# Mutations in an antibody Fv modelled against KaiB

The target was the circadian clock protein KaiB from a Chitinophagaceae bacterium: MKKKDSDSSSSPVPPPGSARLVLKLYITGSSLNSMRSISNLREICEEHFPGRYSLQVIDVYQQPEVASKEQIVALPLLIKKSPGAERRLIGDMSDRAKVLHVLST

The starting heavy and light chains, each numbered sequentially, were: VH: EVQLVESGGGLVQPGGSLRLSCAASGFIFSKYVMHWVRQAPGKGLEWVASIDPDDGSTYYADSVKGRFTISADTSKNTAYLQMNSLRAEDTAVYYCARQTIPTSSGYGFYADYWGQGTLVTVSS VL: DIQMTQSPSSLSASVGDRVTITCRASQDIKFWLAWYQQKPGKAPKLLIYSADKLQSGVPSRFSGSRSGTDFTLTISSLQPEDFATYYCQQNRVTSLRWTFGQGTKVEIK

Modelled complex:
């Protein structure tokens, strides 16, 4: 199983002892909704969790098997893998309160 | 290994037309938004147009809207800029540029690779 | 439309000087700002993205910073190869347009 989640996303290493958000964002190529979801999510994370998140952006057109594996029924899709329970949000991440709720719980 | 090569520049009279090409290699063309950016002699950079080759969406600067058309042929890995009703103020070096891919670690909508430019001169 | 106002339009400096170039956005662009270097007769080269992230292969003497809508490019110790023109560029997706500053020419004093 390949599963090194993406420390390579270049976020700074968080301070010792703090939980790091592990996020995956599933998109469809360079579509406008995909670009908006990336932009909106990055803005929220840099504002509220600077240096305390890693984000992997996954293009479902390049990795189509992930759609059934993750049970993806709509895109873009944010999945918060950790800390805590896995949480999901569909859309372009424009509802900041909803995104923050997902990231904080 | 990524290369962008512009061609099609030259001397043209006001009111004339010219078609620029940007031949791309070393990457999967359909995954990248492509841009044209121009620079008049002794002046700064001005964004002109962009295209997403995957879905065909296009965007234009107000200064060229209605006169210029950006297009792409994914079978030839080439972006085009059709320039009609040319004016003296369109005189510039025209660059094509590749926007960064959303799935890379450097998320953003920046130009990571540029071509060498092709000169368009609009003069009587 | 978002306007990018870059200052100064030119400056003269000596090798070893600390150089600072500023760029102001007319609207909030968050961190969606890049800096490019352009030498005469050459295409622009990306230096900084996301306001303060250094592009791979760019020397560490280059740095970027943001305070609200004001953005700064700093060269900590100017080298001979740094004499060039520098451009800021906004690319926030919600604008759907790229906008460049007018450029800052850094010349030998």
């Amino acid at each position: 199983m390949k599963k090194k989640d993406s420390d390579s996303s270049s976020s700074p290493v968080p301070p010792p002892g703090s939980a790091r958000l592990v996020l995956k964002l599933y998109i469809t190529g360079s579509s406008l909704n995909s670009m908006r979801s990336i932009s909106n999510l990055r803005e929220i994370c840099e504002e509220h969790f600077p240096g305390r998140y890693s984000l992997q952006v996954i293009d479902v057109y390049q990795q189509p098997e992930v759609a059934s594996k993750e049970q993806i029924v709509a895109l873009p899709l944010l999945i918060k893998k950790s800390p805590g329970a896995e949480r999901r949000l569909i859309g372009d991440m424009s509802d900041r309160a909803k995104v923050l709720h997902v990231l904080s719980t | 290994e990524v290369q962008l090569v512009e061609s099609g520049g030259g001397l043209v009279q006001p009111g004339g037309s010219l078609r620029l090409s940007c031949a791309a290699s070393g990457f999967i063309f359909s995954k990248y938004v492509m841009h044209w950016v121009r620079q008049a002699p002794g002046k700064g950079l001005e964004w002109v147009a962009s295209i997403d080759p995957d879905d065909g969406s296009t965007y234009y600067a107000d200064s060229v809207k209605g006169r210029f058309t950006i297009s792409a042929d994914t079978s030839k890995n080439t972006a085009y800029l059709q320039m009609n009703s040319l004016r003296a103020e369109d005189t510039a070096v025209y660059y094509c540029a590749r926007q960064t891919i959303p799935t890379s670690s450097g998320y953003g909508f920046y130009a990571d690779y540029w071509g060498q430019g092709t000169l368009v001169t609009v003069s009587s | 439309d978002i306007q990018m106002t870059q200052s100064p339009s030119s400056l003269s400096a000596s090798v070893g000087d600390r150089v600072t170039i500023t760029c102001r956005a007319s609207q909030d662009i968050k961190f969606w700002l890049a800096w490019y270097q352009q030498k005469p007769g050459k295409a622009p080269k990306l230096l900084i993205y996301s306001a303060d992230k250094l592009q791979s292969g760019v020397p560490s003497r280059f740095s970027g910073s943001r305070s609200g809508t004001d953005f700064t490019l700093t060269i900590s110790s100017l080298q001979p190869e740094d004499f060039a023109t520098y451009y800021c560029q906004q690319n926030r997706v919600t604008s759907l347009r790229w906008t460049f500053g007018q450029g800052t020419k850094v010349e030998i004093k």

All structures and binding effects were computed rather than measured, and the predictions may be mistaken.

## Heavy p.Gln99Pro + light p.Arg92Phe

In the starting design, the first parent, heavy Gln99 (CDR-H3) grazed target Met35, and light Arg92 (CDR-L3) formed a salt bridge with target Glu43. Our calculations indicated that these mutations disfavored complex formation, and they were dropped. Heavy Pro99 packed against Met35, but the pose shifted and light Phe92 found no stable contact. Losing the charge pair may have outweighed the new packing.

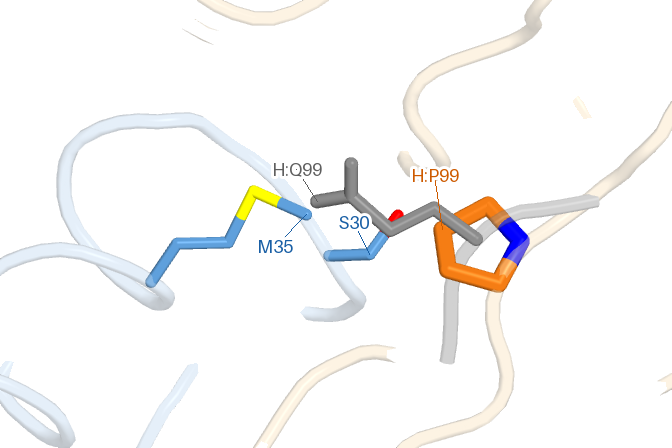
Heavy p.Gln99Pro near target Ser30 and Met35, with the old binder laid onto the new pose (old side chain gray, new orange, target blue). In every panel, a dashed line is a polar contact in that particular model; the text counts only contacts that most of the models share.

## Heavy p.Thr103Phe + light p.Val93Trp

Heavy Thr103 brushed target Val57, Asp59 and Gln62, while light Val93 rested on Met35. If both were replaced, the binder was predicted to bind worse, so the parent stayed. Heavy Phe103 only skimmed Val57, and light Trp93 traded Met35 for glancing contacts along the helix, where its ring was perhaps too bulky.

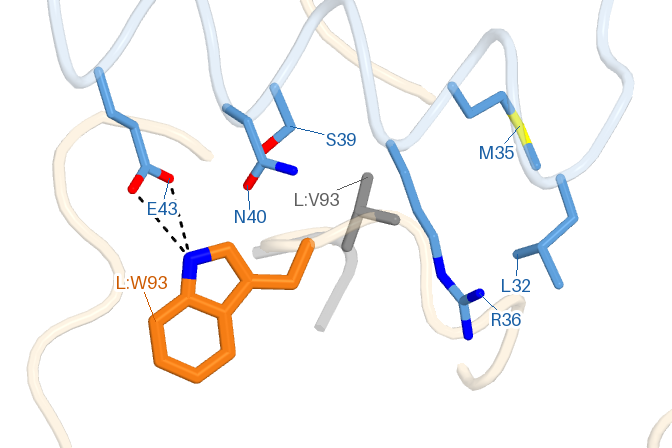
Light p.Val93Trp beside target Met35, Arg36, Ser39, Asn40 and Glu43.

## Heavy p.Tyr107Asp + light p.Trp32Thr + light p.Leu96Thr

Heavy Tyr107 lay against target Arg42 and Leu55, hydrogen-bonding to the latter's backbone. Light Trp32 (CDR-L1) covered Ser39 and Glu43 and hydrogen-bonded to Glu43, while light Leu96 met target Leu32. Predicted engagement by this variant waned sharply, and it was discarded. No reliable pose emerged, plausibly because small polar residues left too little nonpolar surface to bury.

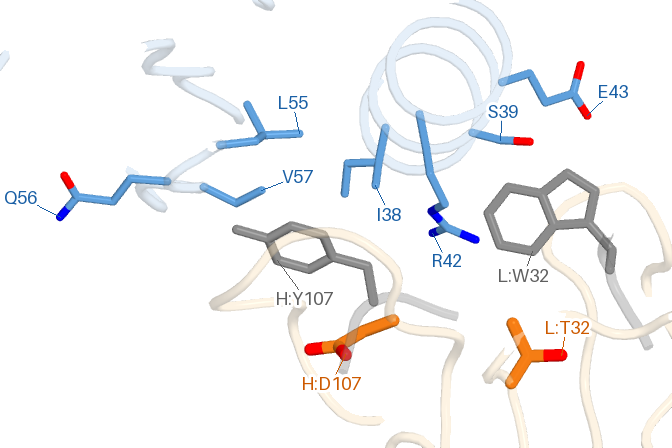
Heavy p.Tyr107Asp + light p.Trp32Thr near target Ser39, Arg42, Glu43 and Leu55.

## Heavy p.Pro102Leu + heavy p.Ser105Ile

Heavy Pro102 sat against target Ile38, whereas heavy Ser105 had no lasting contact. With both mutations in place, modelled binding was about the same as for the parent, which was retained. Neither new side chain settled on the target, but heavy Ile101 now reached Ile27 and Ile38, possibly compensating for the proline.

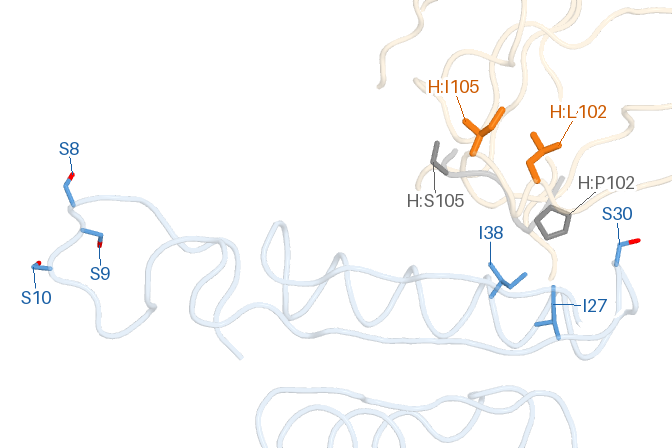
Heavy p.Pro102Leu + heavy p.Ser105Ile with target Ser8 to Ser10, Ile27, Ser30 and Ile38.

## Heavy p.Ser105Arg + light p.Lys30Val + light p.Leu96Pro

This step altered the uninvolved heavy Ser105, along with light Lys30 and light Leu96, which packed against target Glu43 and Leu32, respectively. The mutant's predicted binding was diminished, and it was set aside. Heavy Arg105 grazed Ser8 and Ser9, and light Val30 still met Glu43, but light Pro96 left Leu32. Either that hydrophobic contact or the lysine's charge may have been missed.

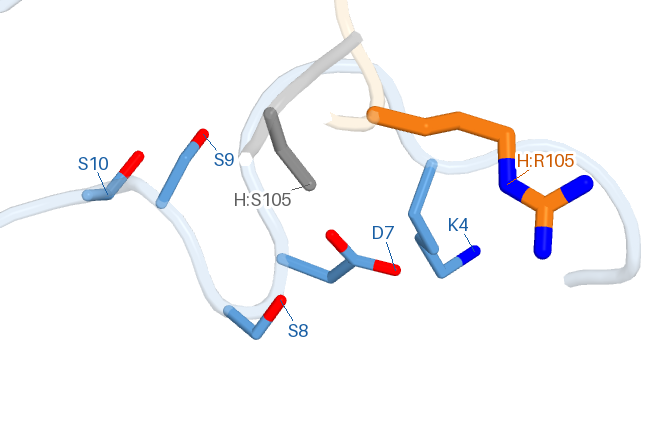
Heavy p.Ser105Arg near target Lys4 and Asp7 to Ser10.

## Light p.Phe31Trp + light p.Arg92Tyr + light p.Leu96Asn

Light Phe31 spanned target Arg42, Glu43 and Glu46, while light Arg92 paired with Glu43 and light Leu96 touched Leu32. Calculations indicated that the mutations strongly disfavored association, leaving the parent in place. Without a dependable pose the cause was uncertain, although removing a salt bridge and a hydrophobic contact together could explain it.

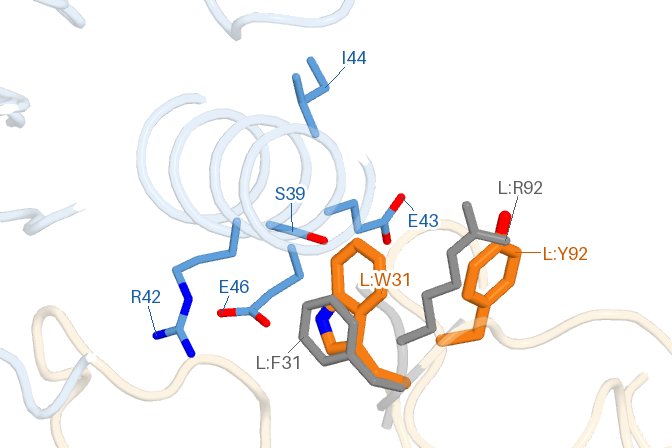
Light p.Phe31Trp + light p.Arg92Tyr, laid onto the parent's pose, near target Arg42, Glu43 and Glu46.

## Heavy p.Ser105Ala + heavy p.Tyr107Phe + heavy p.Phe109Asp

Within CDR-H3, heavy Ser105 was free, Tyr107 contacted target Arg42 and Leu55, and heavy Phe109 lay on target Met35. If these mutations were made, binding was expected to be far worse, so none was kept. The variant could not be placed confidently. A carboxylate facing methionine was a likely liability, since burying a charge without a partner is costly.

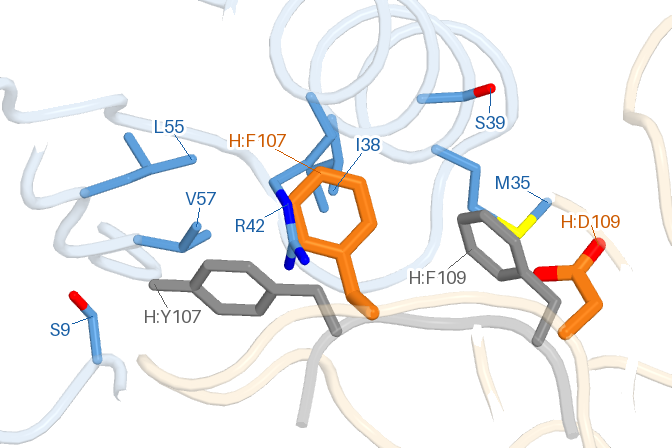
Heavy p.Tyr107Phe + heavy p.Phe109Asp, laid onto the parent's pose, near target Met35, Arg42 and Leu55.

## Heavy p.Thr100Gly + heavy p.Tyr107Asp + light p.Lys30Arg

Heavy Thr100 had no regular partner, heavy Tyr107 met target Arg42 and Leu55, and light Lys30 leaned on Glu43. Computed engagement by the variant waned, and the parent stood. Heavy Asp107 formed a salt bridge with Arg42, but the pose moved, heavy Gly100 and light Arg30 made only slight contacts, and light Trp32 lost its hydrogen bond to Glu43. The new charge pair apparently did not offset the rearrangement.

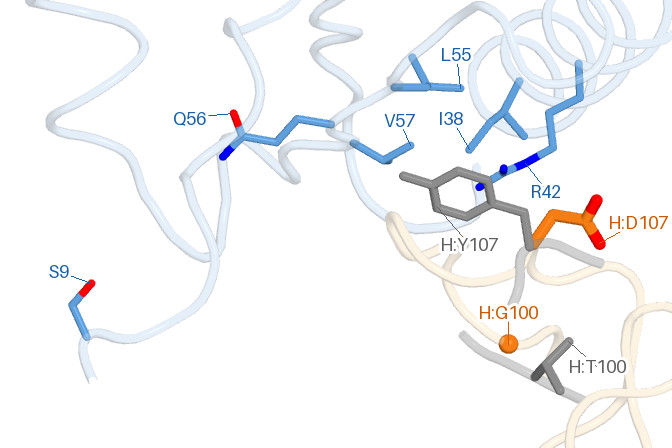
Heavy p.Tyr107Asp + heavy p.Thr100Gly with target Ile38, Arg42, Leu55 and Val57.

## Heavy p.Asp55Tyr + heavy p.Tyr59Asn + heavy p.Tyr107Arg

In CDR-H2, heavy Asp55 made no steady contact and heavy Tyr59 skimmed target Leu32; heavy Tyr107 adjoined Arg42 and Leu55. With all three replaced, predicted binding roughly matched that of the parent, which was kept. Heavy Tyr55 packed against target Ser31, heavy Asn59 lost touch, and heavy Arg107 made a backbone hydrogen bond with Arg42. The tyrosine at heavy 107 thus seemed replaceable, at least in this combination.

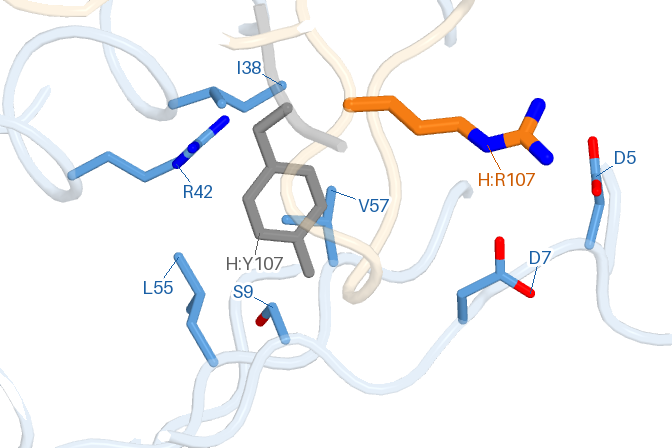
Heavy p.Tyr107Arg near target Ile38, Arg42, Leu55 and Val57.

## Heavy p.Tyr107Val + heavy p.Phe109Val + light p.Val93Tyr

Heavy Phe109 and light Val93 both packed against target Met35, and heavy Tyr107 against Arg42 and Leu55. The mutant showed greatly diminished binding in the model and was not pursued. Its pose was unreliable, perhaps because shrinking one partner of Met35 while enlarging another spoiled the fit.

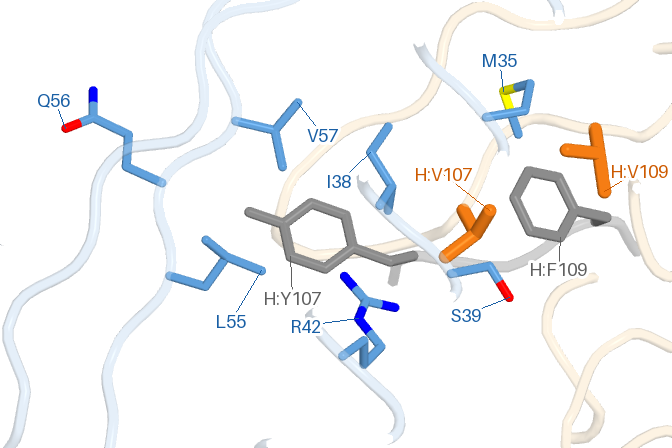
Heavy p.Tyr107Val + heavy p.Phe109Val near target Met35, Ile38, Arg42 and Leu55.

## Heavy p.Asp52Glu + heavy p.Asp54Tyr + light p.Phe31Tyr

Heavy Asp52 lightly touched target Ser30 and Ser31, heavy Asp54 grazed target Tyr61, and light Phe31 covered Arg42, Glu43 and Glu46. Our calculations indicated that these mutations markedly disfavored the complex, and they were dropped. No trustworthy pose was obtained, and the original contacts did not explain so large an effect.

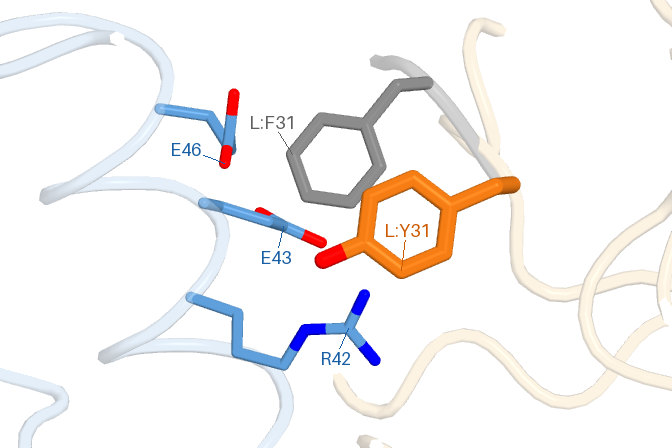
Light p.Phe31Tyr beside target Arg42, Glu43 and Glu46.

## Heavy p.Tyr107Val + light p.Trp32Arg

This step replaced heavy Tyr107, on target Arg42 and Leu55, and light Trp32, on Ser39 and Glu43. If both mutations were made, the model expected poorer binding, so the parent remained. The pose was again uncertain. Arginine might have lacked the flat surface that tryptophan offered the helix, but its effect was not isolated.

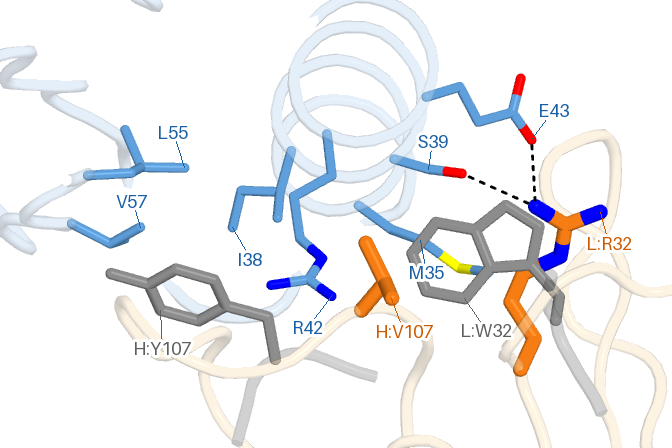
Heavy p.Tyr107Val + light p.Trp32Arg near target Ser39, Arg42, Glu43 and Leu55.

## Heavy p.Gln99Val + light p.Phe31Trp

Heavy Gln99 had only marginal contact with target Met35, while light Phe31 lay across Arg42, Glu43 and Glu46. Predicted engagement by this variant intensified, and it became the parent. Heavy Val99 packed against target Ser30 and made a backbone hydrogen bond with it, and light Trp31 kept the phenylalanine's partners. CDR-H1 gained contacts with target Gly29, Ser31 and Tyr61, although heavy Pro102 left Ile38 and heavy Lys31 lost a hydrogen bond to Ser30. The compact valine may have let the target loop sit closer, and the larger ring may have covered the helix better, but neither could be credited alone.

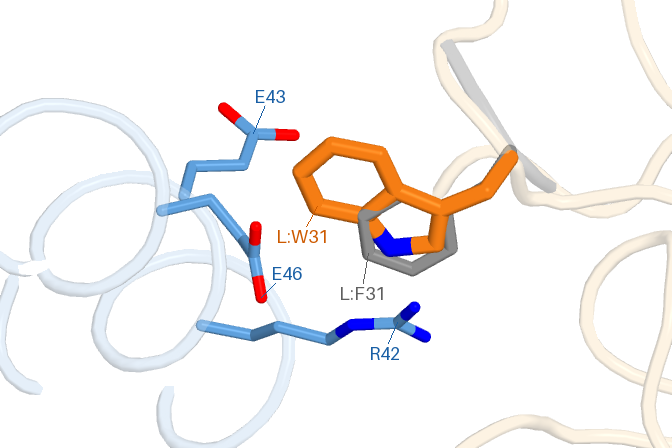
Light p.Phe31Trp against target Arg42, Glu43 and Glu46, with the old binder laid onto the new pose.

## Heavy p.Thr103Val + heavy p.Ser104Leu + light p.Trp31Ser

In the new parent, heavy Thr103 packed against target Gln62, heavy Ser104 was unengaged, and light Trp31 spanned Arg42, Glu43 and Glu46. With these mutations in place, computed binding was much weaker than for the parent, and they were discarded. Heavy Leu104 reached Gln63, but heavy Val103 only brushed Gln62 and Gln63, and light Ser31 scarcely met Arg42. The missing ring probably mattered, as aromatic faces pack well against the aliphatic stems of long charged residues.

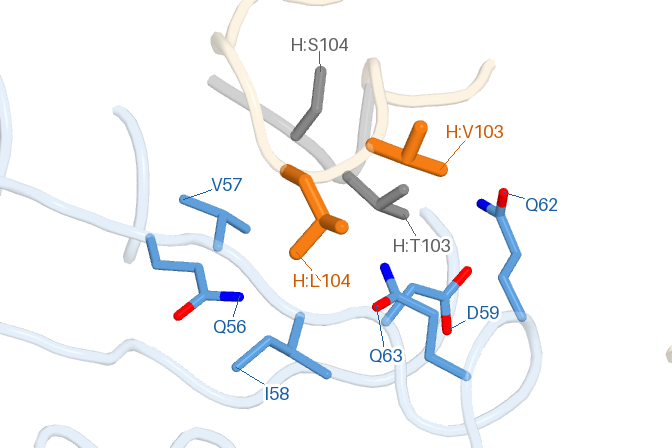
Heavy p.Thr103Val + heavy p.Ser104Leu near target Asp59, Gln62 and Gln63.

## Heavy p.Val99Pro + light p.Trp31Phe

Heavy Val99 held target Ser30 through packing and a backbone hydrogen bond, and light Trp31 rested on Arg42, Glu43 and Glu46. The mutant's predicted binding was diminished, so the parent was retained. Light Phe31 kept the same partners, but heavy Pro99 merely grazed Ser30, and heavy Val33 also lost its backbone hydrogen bond there. Proline, which lacks an amide hydrogen and restricts the backbone, may have disrupted this network.

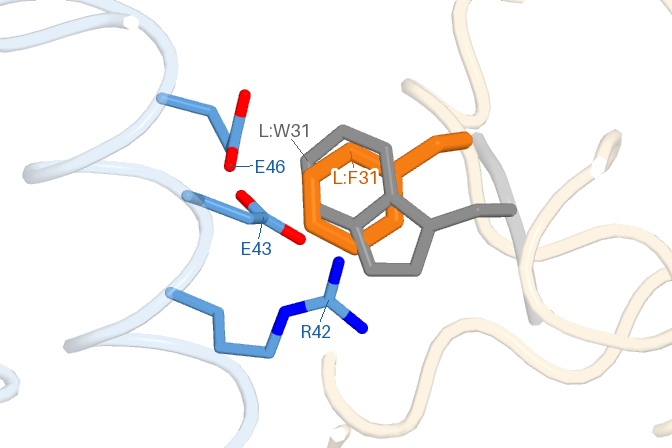
Light p.Trp31Phe beside target Arg42, Glu43 and Glu46.

## Heavy p.Thr103Ile + heavy p.Tyr107Val + light p.Ala51Tyr

Heavy Thr103 contacted target Gln62, heavy Tyr107 now packed only against Arg42, and light Ala51 (CDR-L2) had no stable partner. Our calculations indicated that these mutations strongly favored complex formation, and they were adopted. Heavy Ile103 packed against Gln62 and Gln63, while heavy Val107 made a backbone hydrogen bond with Arg42 and settled on Leu55 and Val57. Light Tyr51 stayed clear of the target, and heavy Ile101 lost contact with Met35. Branched aliphatic side chains plausibly suited the hydrophobic strands and the glutamine stems, though no single mutation was isolated. Valine at heavy 107 had appeared in poorer variants, so its value may have depended on the new parent or on keeping heavy Phe109 and light Trp32.

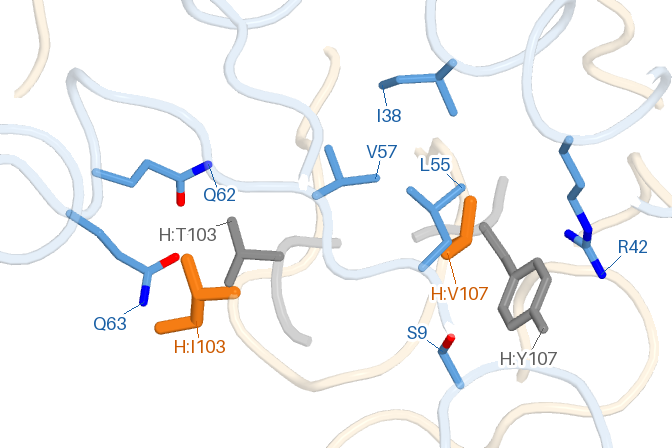
Heavy p.Tyr107Val + heavy p.Thr103Ile with target Arg42, Leu55, Val57, Gln62 and Gln63.

## The resulting design and the preferences of KaiB

The best design carried heavy p.Gln99Val + p.Thr103Ile + p.Tyr107Val and light p.Phe31Trp + p.Ala51Tyr. It had a confidently modelled interface and was predicted to bind far better than the starting design.

Its sequences were: VH: EVQLVESGGGLVQPGGSLRLSCAASGFIFSKYVMHWVRQAPGKGLEWVASIDPDDGSTYYADSVKGRFTISADTSKNTAYLQMNSLRAEDTAVYYCARVTIPISSGVGFYADYWGQGTLVTVSS VL: DIQMTQSPSSLSASVGDRVTITCRASQDIKWWLAWYQQKPGKAPKLLIYSYDKLQSGVPSRFSGSRSGTDFTLTISSLQPEDFATYYCQQNRVTSLRWTFGQGTKVEIK

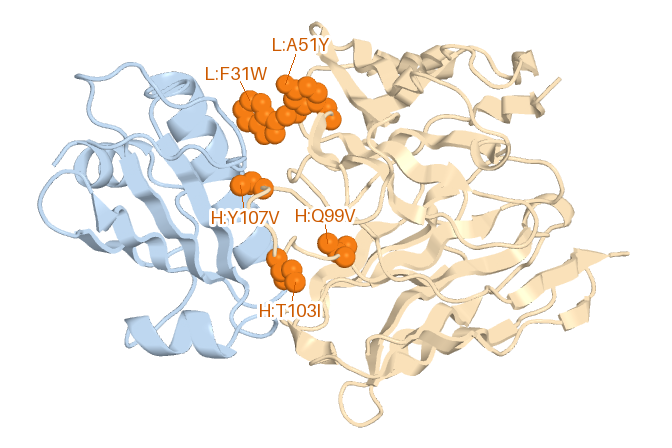
The whole final complex, with the target pale blue, the binder pale orange and the side chains that differ from the start as orange spheres.

Along the target helix from Leu32 to Glu46, the predictions favored nonpolar packing supported by a salt bridge. Light Leu96 met Leu32, heavy Phe109 and the small light Val93 flanked Met35, and tryptophans at light 31 and 32 covered Ser39, Arg42, Glu43 and Glu46. Light Arg92 supplied the positive charge for Glu43.

Elsewhere they favored branched aliphatic residues in CDR-H3: Val99 at target Ser30, Ile101 at Ile27 and Ile38, Ile103 at Gln62 and Gln63, and Val107 at Leu55 and Val57. Backbone hydrogen bonds involving heavy Lys31, Val33 and Val99 held the target's Ser30 loop.

The predictions argued against proline at heavy 99, a small polar residue at light 31, large rings at light 93, and replacing heavy Phe109 or light Trp32, Arg92 or Leu96. Because mutations were always made in combination, each of these preferences remained an inference.